# Reading a nanobody interface on a GyrI-like protein

The surface covered by the binder in this study lay on a GyrI-like domain-containing protein from the Terrabacteria group. It spanned helices, strands and loops, and mixed aromatic and aliphatic side chains with polar and charged ones. The binder was a nanobody of 115 residues, with its recognition loops, CDR1 to CDR3, mounted on a supporting framework.

Target sequence: MNVKYEAKPAMTFIGYHTEIRPEEGYQKCPEFWDKEYAAKYARLWQTMKPETEVEKAILENGIGMFAICAESKNGFEYWIAGMYQGGDVPQGLELYSFPASDWAVFTAKGPMPGSLQTLNTAVWKEWFPNDGQRYGANGTATLEVYSAGNPQSPDYECGMWVPVQGIRGRVL

Starting nanobody: QLQLVESGGGLVQAGGSMRLSCAASRNVSFFLTGWHRQAPGKQRELVAKISLDGTDYADSVKGRFTISRDNTKNTVYLQMNSLKVEDTAVYYCAAFFSFVPKGYWGQGTQVTVSS

The two are predicted to dock like this:
């Protein structure tokens, strides 16, 4: 498992979300992508001609390049998101902001969803109870990071970003 | 919210046994739960963990310590056998979610192993 520690500026994301129980994450997160992103916006991605304000925002902000796992009272909120570019926020989309901080940056290589699910398991079962506690892994949310290209390729890259503090000094 | 309360610590002679308990305020069967310890002057270290996928232990305690869980009582146990002076530490119960960087910790219980 590759990990790097990087300072990142404050970041704001735009997207939409659903509530998921942690024990269902490996089943429900891919279903949410399939039903509420891939199927729902297939025409948009084939034509590149947005017909609604939400579709415009999807293209403008790269909604689909990130996911957010955010703590909630009854489980976690799972977002399909993009990095917010500063425009209008249409009804049906919301913003999520992270303060500037240090981050643990993990990468995986291989076809989805197995490559990311294998990484996620290692992060939460091995890294978080050990090095994650030493480096002050904290915050209420993490990011999944996708790359362009064929997610079925053996060379496909994806990642996880987890906020931390105190790695090599103060969080910026 | 999840609250964790440790009990069962105290003084024990080297070679002896002790059982720690961690009472959770709700069901933790879907958490990664476990025990960490912090000896004087050392960093906190993972001792044992349990999840739906099984158990795992630090090398220093393998064969001597056993983690278990009673889901009907929302309680996680650490059975400590063949105790050594170097096992002296504050022992903390912890529970971790997957998908978010959130951990719940108890306040700790002191274990002191005398020679």
């Amino acid at each position: 498992m590759n990990v790097k520690y990087e300072a990142k500026p404050a970041m704001t994301f735009i997207g939409y979300h659903t509530e998921i129980r942690p024990e269902e994450g490996y089943q429900k997160c891919p279903e949410f992508w399939d039903k509420e992103y891939a199927a729902k916006y297939a025409r948009l991605w084939q034509t590149m001609k947005p017909e609604t304000e939400v579709e415009k925002a999807i293209l403008e902000n790269g909604i689909g390049m990130f996911a957010i796992c955010a703590e909630s009272k009854n489980g976690f909120e799972y977002w399909i998101a993009g990095m917010y570019q500063g425009g209008d926020v249409p009804q049906g989309l919301e913003l999520y902001s992270f303060p500037a901080s240090d981050w643990a940056v993990f990468t995986a290589k291989g076809p989805m969803p197995g490559s990311l699910q294998t990484l996620n398991t290692a992060v939460w079962k091995e890294w978080f109870p050990n090095d994650g506690q030493r480096y002050g892994a904290n915050g209420t949310a993490t990011l999944e990071v996708y790359s362009a290209g064929n997610p079925q390729s053996p060379d496909y890259e994806c990642g996880m970003w987890v906020p931390v503090q105190g790695i090599r000094g103060r969080v910026l | 919210q999840l609250q964790l309360v440790e009990s069962g610590g105290g003084l024990v002679q080297a070679g002896g046994s002790m059982r720690l308990s961690c009472a959770a305020s709700r069901n933790v069967s879907f958490f990664l739960t476990g025990w960490h310890r912090q000896a004087p002057g050392k960093q906190r270290e993972l001792v044992a963990k349990i999840s739906l996928d099984g158990t795992d232990y630090a090398d220093s305690v393998k064969g001597r310590f056993t983690i278990s869980r009673d889901n009907t009582k929302n309680t996680v146990y650490l059975q400590m056998n063949s105790l050594k002076v170097e096992d002296t530490a504050v022992y903390y119960c912890a529970a971790f979610f997957s998908f978010v960087p959130k951990g719940y910790w108890g306040q700790g219980t002191q274990v002191t192993v005398s020679s």

Every structure and binding outcome described here was predicted by computer, and none was measured. Residues are numbered sequentially along each chain, without an antibody numbering scheme. Each mutant was made from, and compared with, the best design so far, called the incumbent.

## Mutant 1

The first mutant had glycine in place of Ser98 and tyrosine in place of Pro101, both in the binder's CDR3. The starting design could not be placed reliably on the target, so neither old residue had assignable contacts.

In silico, the pair lowered the expected affinity, and the starting design remained the incumbent. The mutant's placement was also uncertain, so contacts offered no explanation, and neither substitution could be blamed individually.

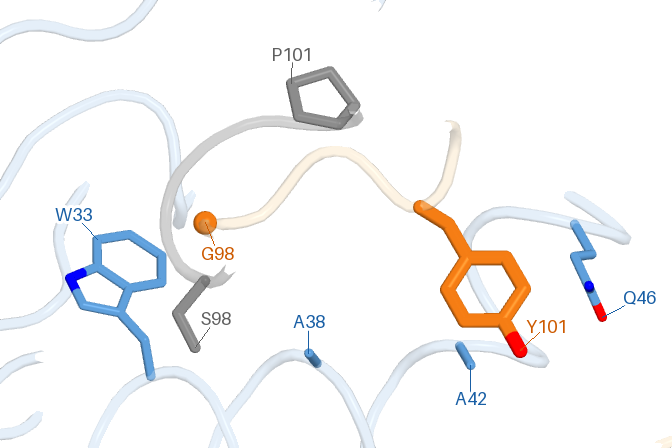
Glycine in place of Ser98 and tyrosine in place of Pro101, with the old binder laid onto the new pose, old side chains in gray, new in orange, and target Trp33, Ala38, Ala42 and Gln46 in blue. Here and below, any dashes link polar atoms that lie close in one sampled model; the text follows the consensus of the predictions, so the two can differ.

## Mutant 2

Next came proline in place of Phe99, another CDR3 residue whose partners in the starting design were unknown.

As for this substitution, the prediction was looser binding, and it was dropped. No dependable complex emerged to show why, although proline both removes an aromatic ring and restricts the backbone.

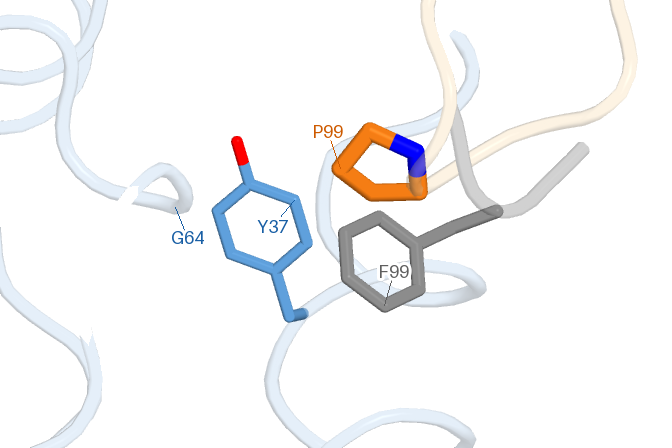
Proline in place of Phe99, with the old binder laid onto the new pose near target Tyr37 and Gly64.

## Mutant 3

Methionine in place of Lys102 kept a long, flexible side chain in CDR3 but removed its positive charge. The lysine had no trustworthy contacts to compare.

In a word, the predicted result was worse, so the lysine stayed. The mutant's position on the target was unresolved, which left the loss unexplained.

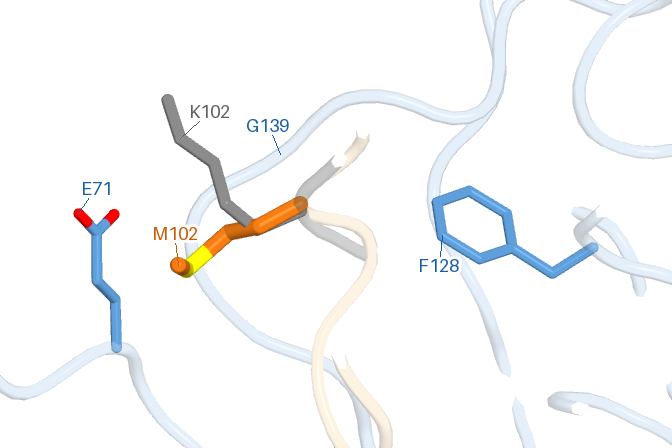
Methionine in place of Lys102, with target Glu71, Phe128 and Gly139.

## Mutant 4

This mutant combined tyrosine in place of Phe96 with phenylalanine in place of Pro101. Neither of the old CDR3 residues had established partners.

With both included, the binder was predicted to outbind the starting design by a wide margin, and it became the incumbent.

The complex now had a well-defined arrangement. Binder Tyr96 lay against target Phe128, Pro129 and Gln133 and made a backbone hydrogen bond to Trp124. Binder Phe101 nestled among target Val123, Trp124, Phe128, Thr142, Met160 and Val162, a largely hydrophobic pocket between helix and strands. Burying a ring there plausibly anchored the loop, but the substitutions arrived together and had to share the credit.

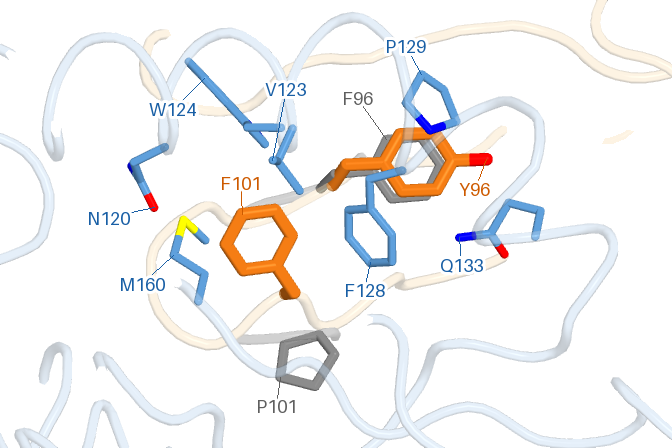
Tyrosine in place of Phe96 and phenylalanine in place of Pro101, with target Val123, Trp124, Phe128, Pro129, Gln133 and Met160.

## Mutant 5

Histidine was tried in place of Lys102, which in the incumbent rested against target Glu71.

The calculation pointed to much lower affinity, and the lysine was retained. With histidine, the binder no longer had a reliable placement. Histidine is shorter than lysine and mostly uncharged at neutral pH. Together with the earlier methionine result, this suggested that a long, positive side chain suited the acidic neighbor.

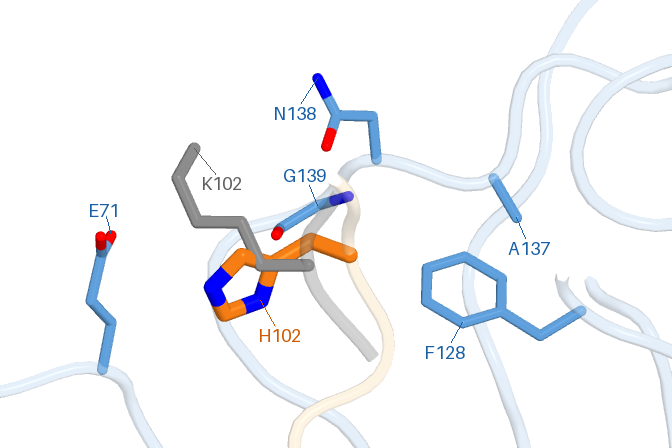
Histidine in place of Lys102, laid onto the earlier pose beside target Glu71, Phe128 and Asn138.

## Mutant 6

Proline in place of Phe99 was tested on the new background. Here the phenylalanine touched target Gly25, Tyr26, Cys69 and Phe76, and made a backbone hydrogen bond to Thr142.

On this binder, proline was expected to give far looser binding, and it was rejected. The model could not settle on a pose. Proline's small ring probably could not cover this second patch, and its constrained backbone, which lacks an amide hydrogen, may also have disturbed the loop.

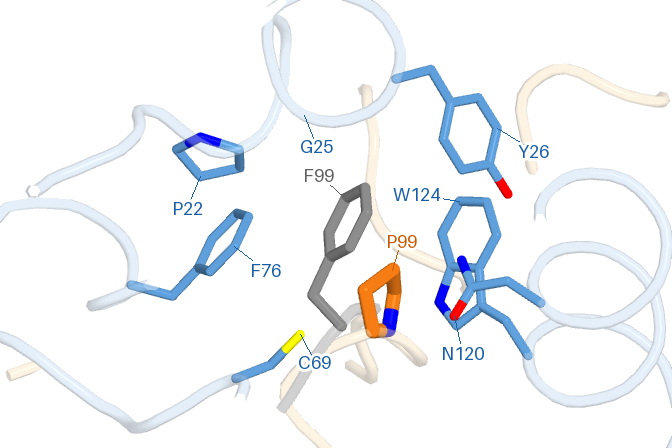
Proline in place of Phe99, laid onto the earlier pose among target Gly25, Tyr26, Cys69 and Phe76.

## Mutant 7

Leucine in place of Phe99 offered an aliphatic side chain where the ring had met target Gly25, Tyr26, Cys69 and Phe76.

Put briefly, the computed verdict was far worse, and the incumbent stood. No contacts could be assigned with confidence. Hydrophobicity alone appeared insufficient: leucine is smaller and branched, and lacks the flat face that phenylalanine can present to other aromatic residues.

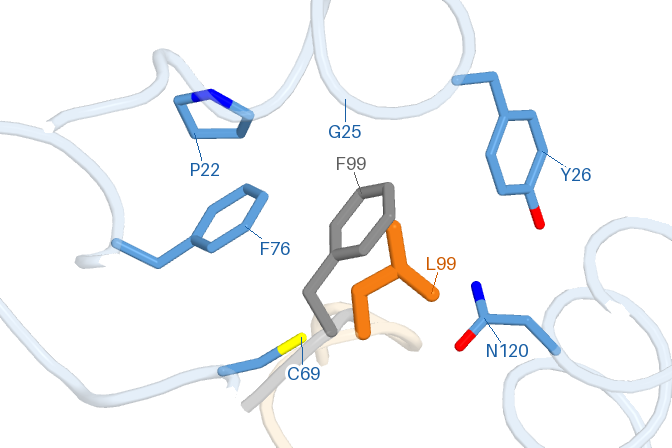
Leucine in place of Phe99, laid onto the earlier pose among target Gly25, Tyr26, Cys69 and Phe76.

## Mutant 8

Near the end of CDR3, this mutant carried serine in place of Gly103. The glycine had made a backbone hydrogen bond to target Asn138.

As long as it carried this serine, the binder was expected to outbind the incumbent by a large margin, and the substitution was carried forward.

Serine kept the same backbone bond, while binder Ser51, in CDR2, gained a hydrogen bond to target Lys125. The local contacts did not explain so large a gain. One possibility was that replacing glycine, the most flexible residue, steadied the loop and helped the rest of the nanobody sit against the target.

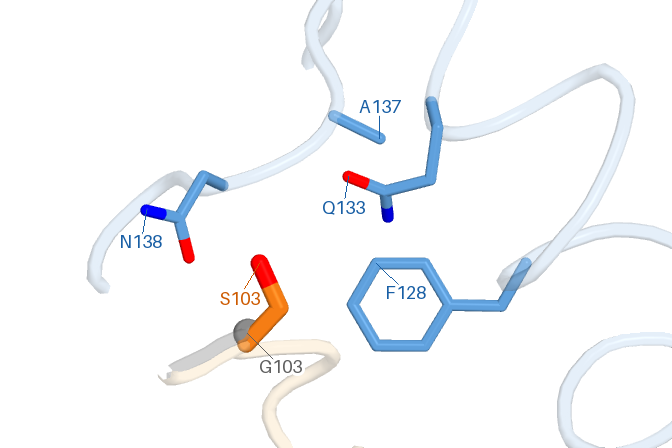
Serine in place of Gly103, with target Phe128, Gln133, Ala137 and Asn138.

## Mutant 9

Leucine in place of Phe99 was then combined with Ser103. The phenylalanine still contacted target Gly25, Tyr26, Cys69 and Phe76, with its backbone bond to Thr142 intact.

In silico, affinity fell steeply, so Phe99 stayed. The leucine mutant again lacked a credible docking position. Whatever serine contributed, it apparently could not compensate for the missing ring.

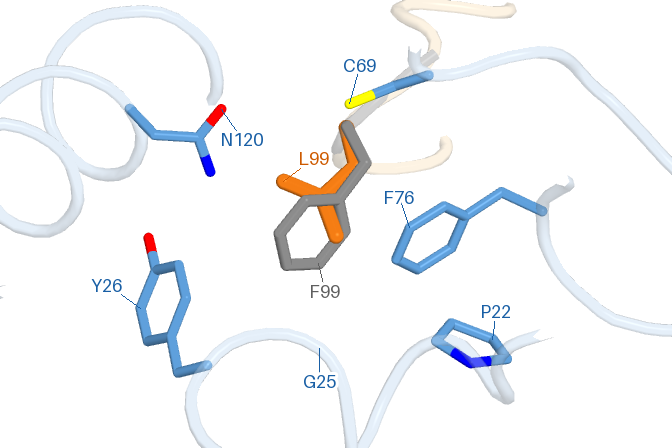
Leucine in place of Phe99, with target Pro22, Gly25, Tyr26, Cys69 and Phe76.

## Mutant 10

Tyrosine in place of Phe101 added a hydroxyl to a ring that was surrounded by target Asn120, Val123, Trp124, Phe128, Thr142, Met160 and Val162.

For this substitution, the prediction was tighter binding, and the mutant became the incumbent.

Tyr101 preserved the hydrophobic contacts and added hydrogen bonds to target Asn120 and to the backbone of Asn120 and Trp124. Burying a hydroxyl costs energy unless new partners replace the water it leaves behind. This pocket seemed to supply such partners while still accommodating the ring.

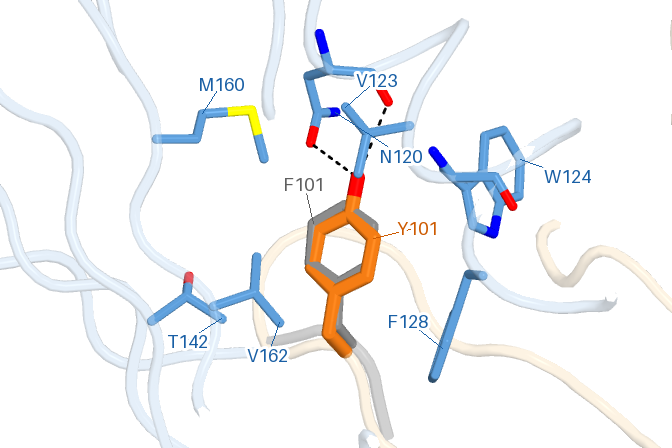
Tyrosine in place of Phe101, with target Asn120, Val123, Trp124, Phe128, Thr142, Met160 and Val162.

## Mutant 11

Asparagine in place of Tyr101 put a short amide where the tyrosine had filled the pocket and bonded to target Asn120 and Trp124.

In short, the modelled outcome was much worse, and tyrosine was kept. The binder adopted a different pose, in which Asn101 made no consistent contact with the target. Asparagine can form hydrogen bonds, but it was probably too short to reach the same partners and too polar for the pocket's walls.

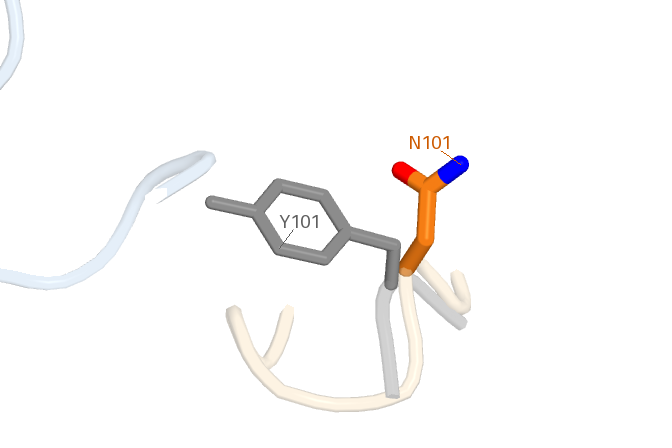
Asparagine in place of Tyr101, with the old binder laid onto the new pose and no target residue near enough to draw.

## Mutant 12

Proline in place of Phe99 was now tried alongside Tyr101 and Ser103. The old residue lay against target Gly25, Tyr26, Cys69 and Phe76 and had a backbone bond to Thr142.

With proline present, the binder was predicted to fall far short of the incumbent, and it was set aside. Pro99 touched only target Phe76, and the bond from binder Ser51 to target Lys125 disappeared. This supported the inference that a full aromatic ring was needed to span the patch.

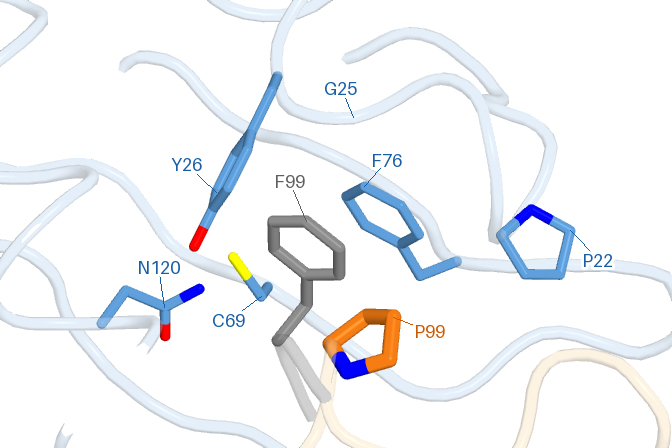
Proline in place of Phe99, with target Pro22, Gly25, Tyr26, Cys69 and Phe76.

## Mutant 13

This mutant had isoleucine in place of Tyr96 and methionine in place of Tyr101. Binder Tyr96 had covered target Phe128, Pro129 and Gln133, while binder Tyr101 had occupied the pocket, bonded to target Asn120 and Trp124.

By computation, the pair sharply lowered affinity, and neither was kept.

Ile96 retained the backbone bond to target Trp124 and touched Trp124, Phe128 and Pro129, but not Gln133. Met101 stayed in the pocket without tyrosine's hydrogen bonds or its contact with target Met160. Elsewhere, binder Ser103 met target Phe128 and binder Tyr104 bonded to target Glu71, while binder Leu46 and Ser51 lost target Pro129 and Lys125, respectively. A poorer fit in the pocket was a plausible cause, though the two substitutions could not be separated.

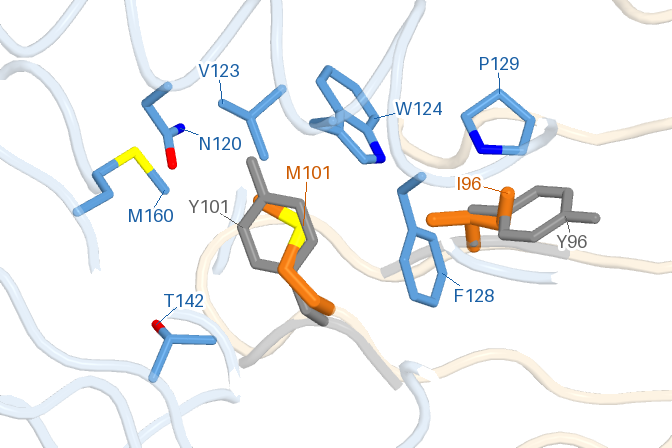
Isoleucine in place of Tyr96 and methionine in place of Tyr101, with target Asn120, Trp124, Phe128, Pro129 and Met160.

## Mutant 14

Glutamate was put in place of Tyr96, which had leaned on target Phe128, Pro129 and Gln133 and made a backbone bond to Trp124.

In glutamate's case, binding was predicted to be far looser, and the incumbent held. No reliable complex was obtained. A carboxylate is costly to strip of water, and this mostly nonpolar patch probably offered little in return.

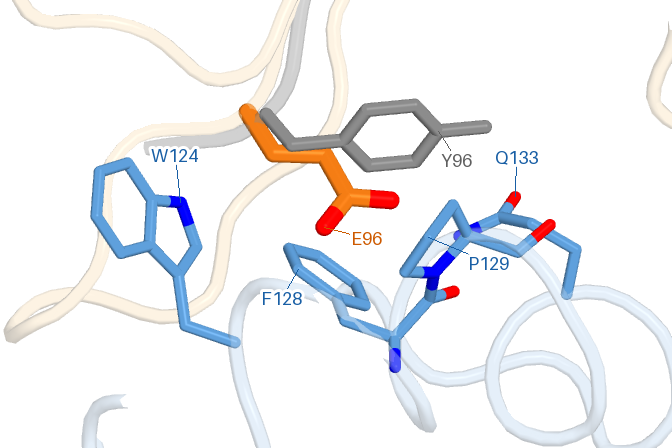
Glutamate in place of Tyr96, laid onto the earlier pose beside target Trp124, Phe128, Pro129 and Gln133.

## Mutant 15

Threonine in place of Ser103 added a methyl group to a residue whose contact had been a backbone hydrogen bond to target Asn138.

The one-word summary of the prediction was worse, so serine remained.

Thr103 kept that bond and both touched and hydrogen-bonded to target Gln133, and binder Tyr104 gained a bond to target Glu71. However, binder Leu46, Ser51 and Trp105 lost their respective contacts with target Pro129, Lys125 and Gln133. The branched side chain may have shifted the binder, gaining local contacts at the expense of the wider fit.

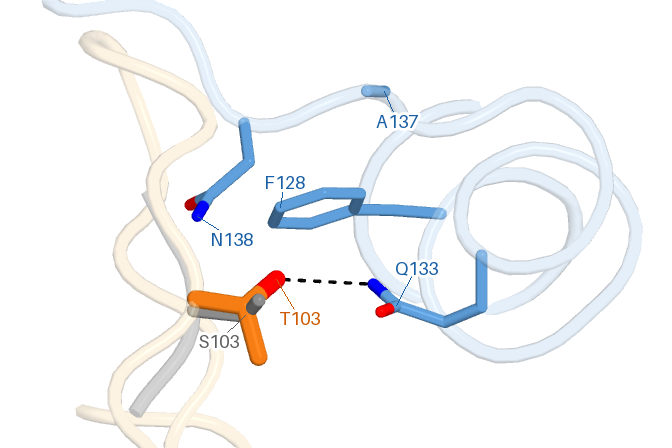
Threonine in place of Ser103, with target Phe128, Gln133, Ala137 and Asn138.

## Mutant 16

In CDR2, glutamine was tried in place of Lys49. The lysine had formed a salt bridge with target Glu126 and a hydrogen bond to the backbone of target Lys125.

So long as glutamine was included, the binder was expected to underperform the incumbent badly, and it was discarded.

Gln49 preserved the hydrogen bond but lost the salt bridge. Binder His36 newly touched target Pro129, and binder Trp105 bonded to target Gln133, without making up the difference. The positive charge was therefore the likely missing ingredient, perhaps especially because binder Asp56 could sit close to the same target glutamate and repel it.

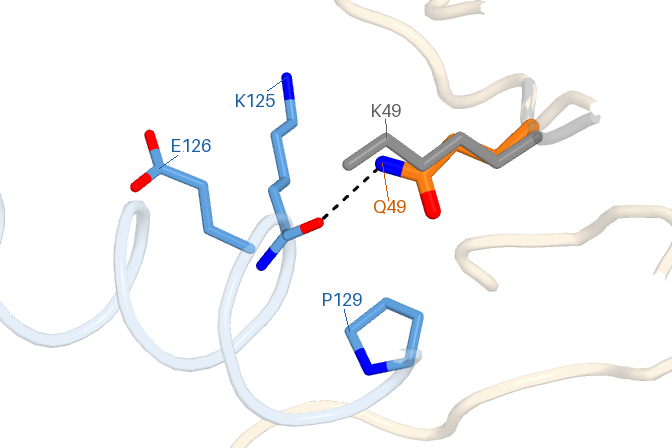
Glutamine in place of Lys49, with target Lys125, Glu126 and Pro129.

## Mutant 17

Glutamine in place of Tyr101 brought a longer amide than asparagine to the position that had filled the hydrophobic pocket and bonded to target Asn120 and Trp124.

In silico, this greatly reduced affinity, and tyrosine stayed. The mutant could not be positioned with confidence. The extra reach apparently did not replace the ring's bulk and nonpolar surface.

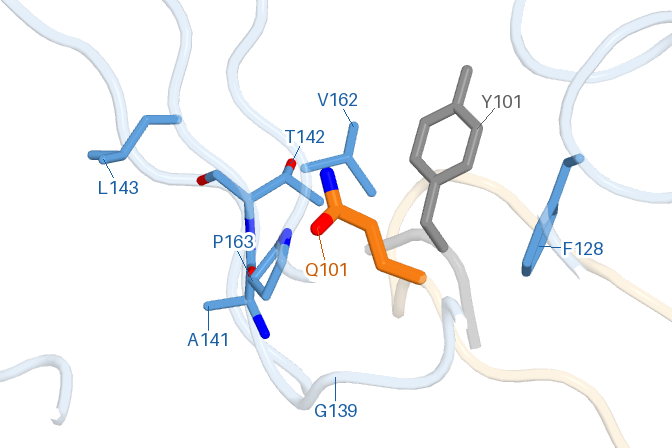
Glutamine in place of Tyr101, laid onto the earlier pose near target Phe128, Ala141, Thr142 and Val162.

## The final design and what the target favored

The best design overall was mutant 10, with tyrosine in place of Phe96, tyrosine in place of Pro101 and serine in place of Gly103. It ranked far above the start in the predictions, and its interface was modelled with confidence.

Final nanobody: QLQLVESGGGLVQAGGSMRLSCAASRNVSFFLTGWHRQAPGKQRELVAKISLDGTDYADSVKGRFTISRDNTKNTVYLQMNSLKVEDTAVYYCAAYFSFVYKSYWGQGTQVTVSS

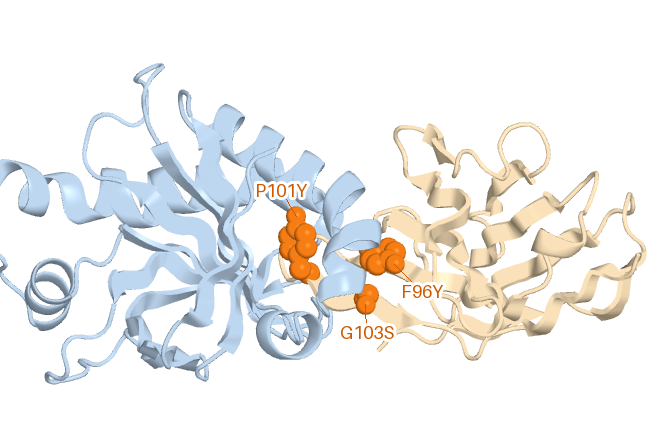
The whole final complex, with the target in pale blue, the binder in pale orange and the side chains that differ from the start as orange spheres.

The predictions favored an interface carried by aromatic residues in CDR3. Binder position 101 did best with tyrosine, whose ring filled the pocket around target Val123, Trp124 and Phe128 and whose hydroxyl found polar partners. Position 99 favored phenylalanine against target Tyr26 and Phe76. Tyrosine suited position 96 beside target Phe128 and Pro129, although its advantage over phenylalanine was never isolated.

Around these rings, the models preferred lysines at binder positions 49 and 102, which in the final complex formed salt bridges with target Glu126 and Glu71, respectively. At binder position 103, they preferred serine to both flexible glycine and branched threonine.

The predictions argued against leucine or proline at 99, polar amides at 101, a negative charge at 96 and removal of either lysine's charge. They favored a binder that laid rings on the target's nonpolar patches and met the neighboring glutamates with long, positive side chains.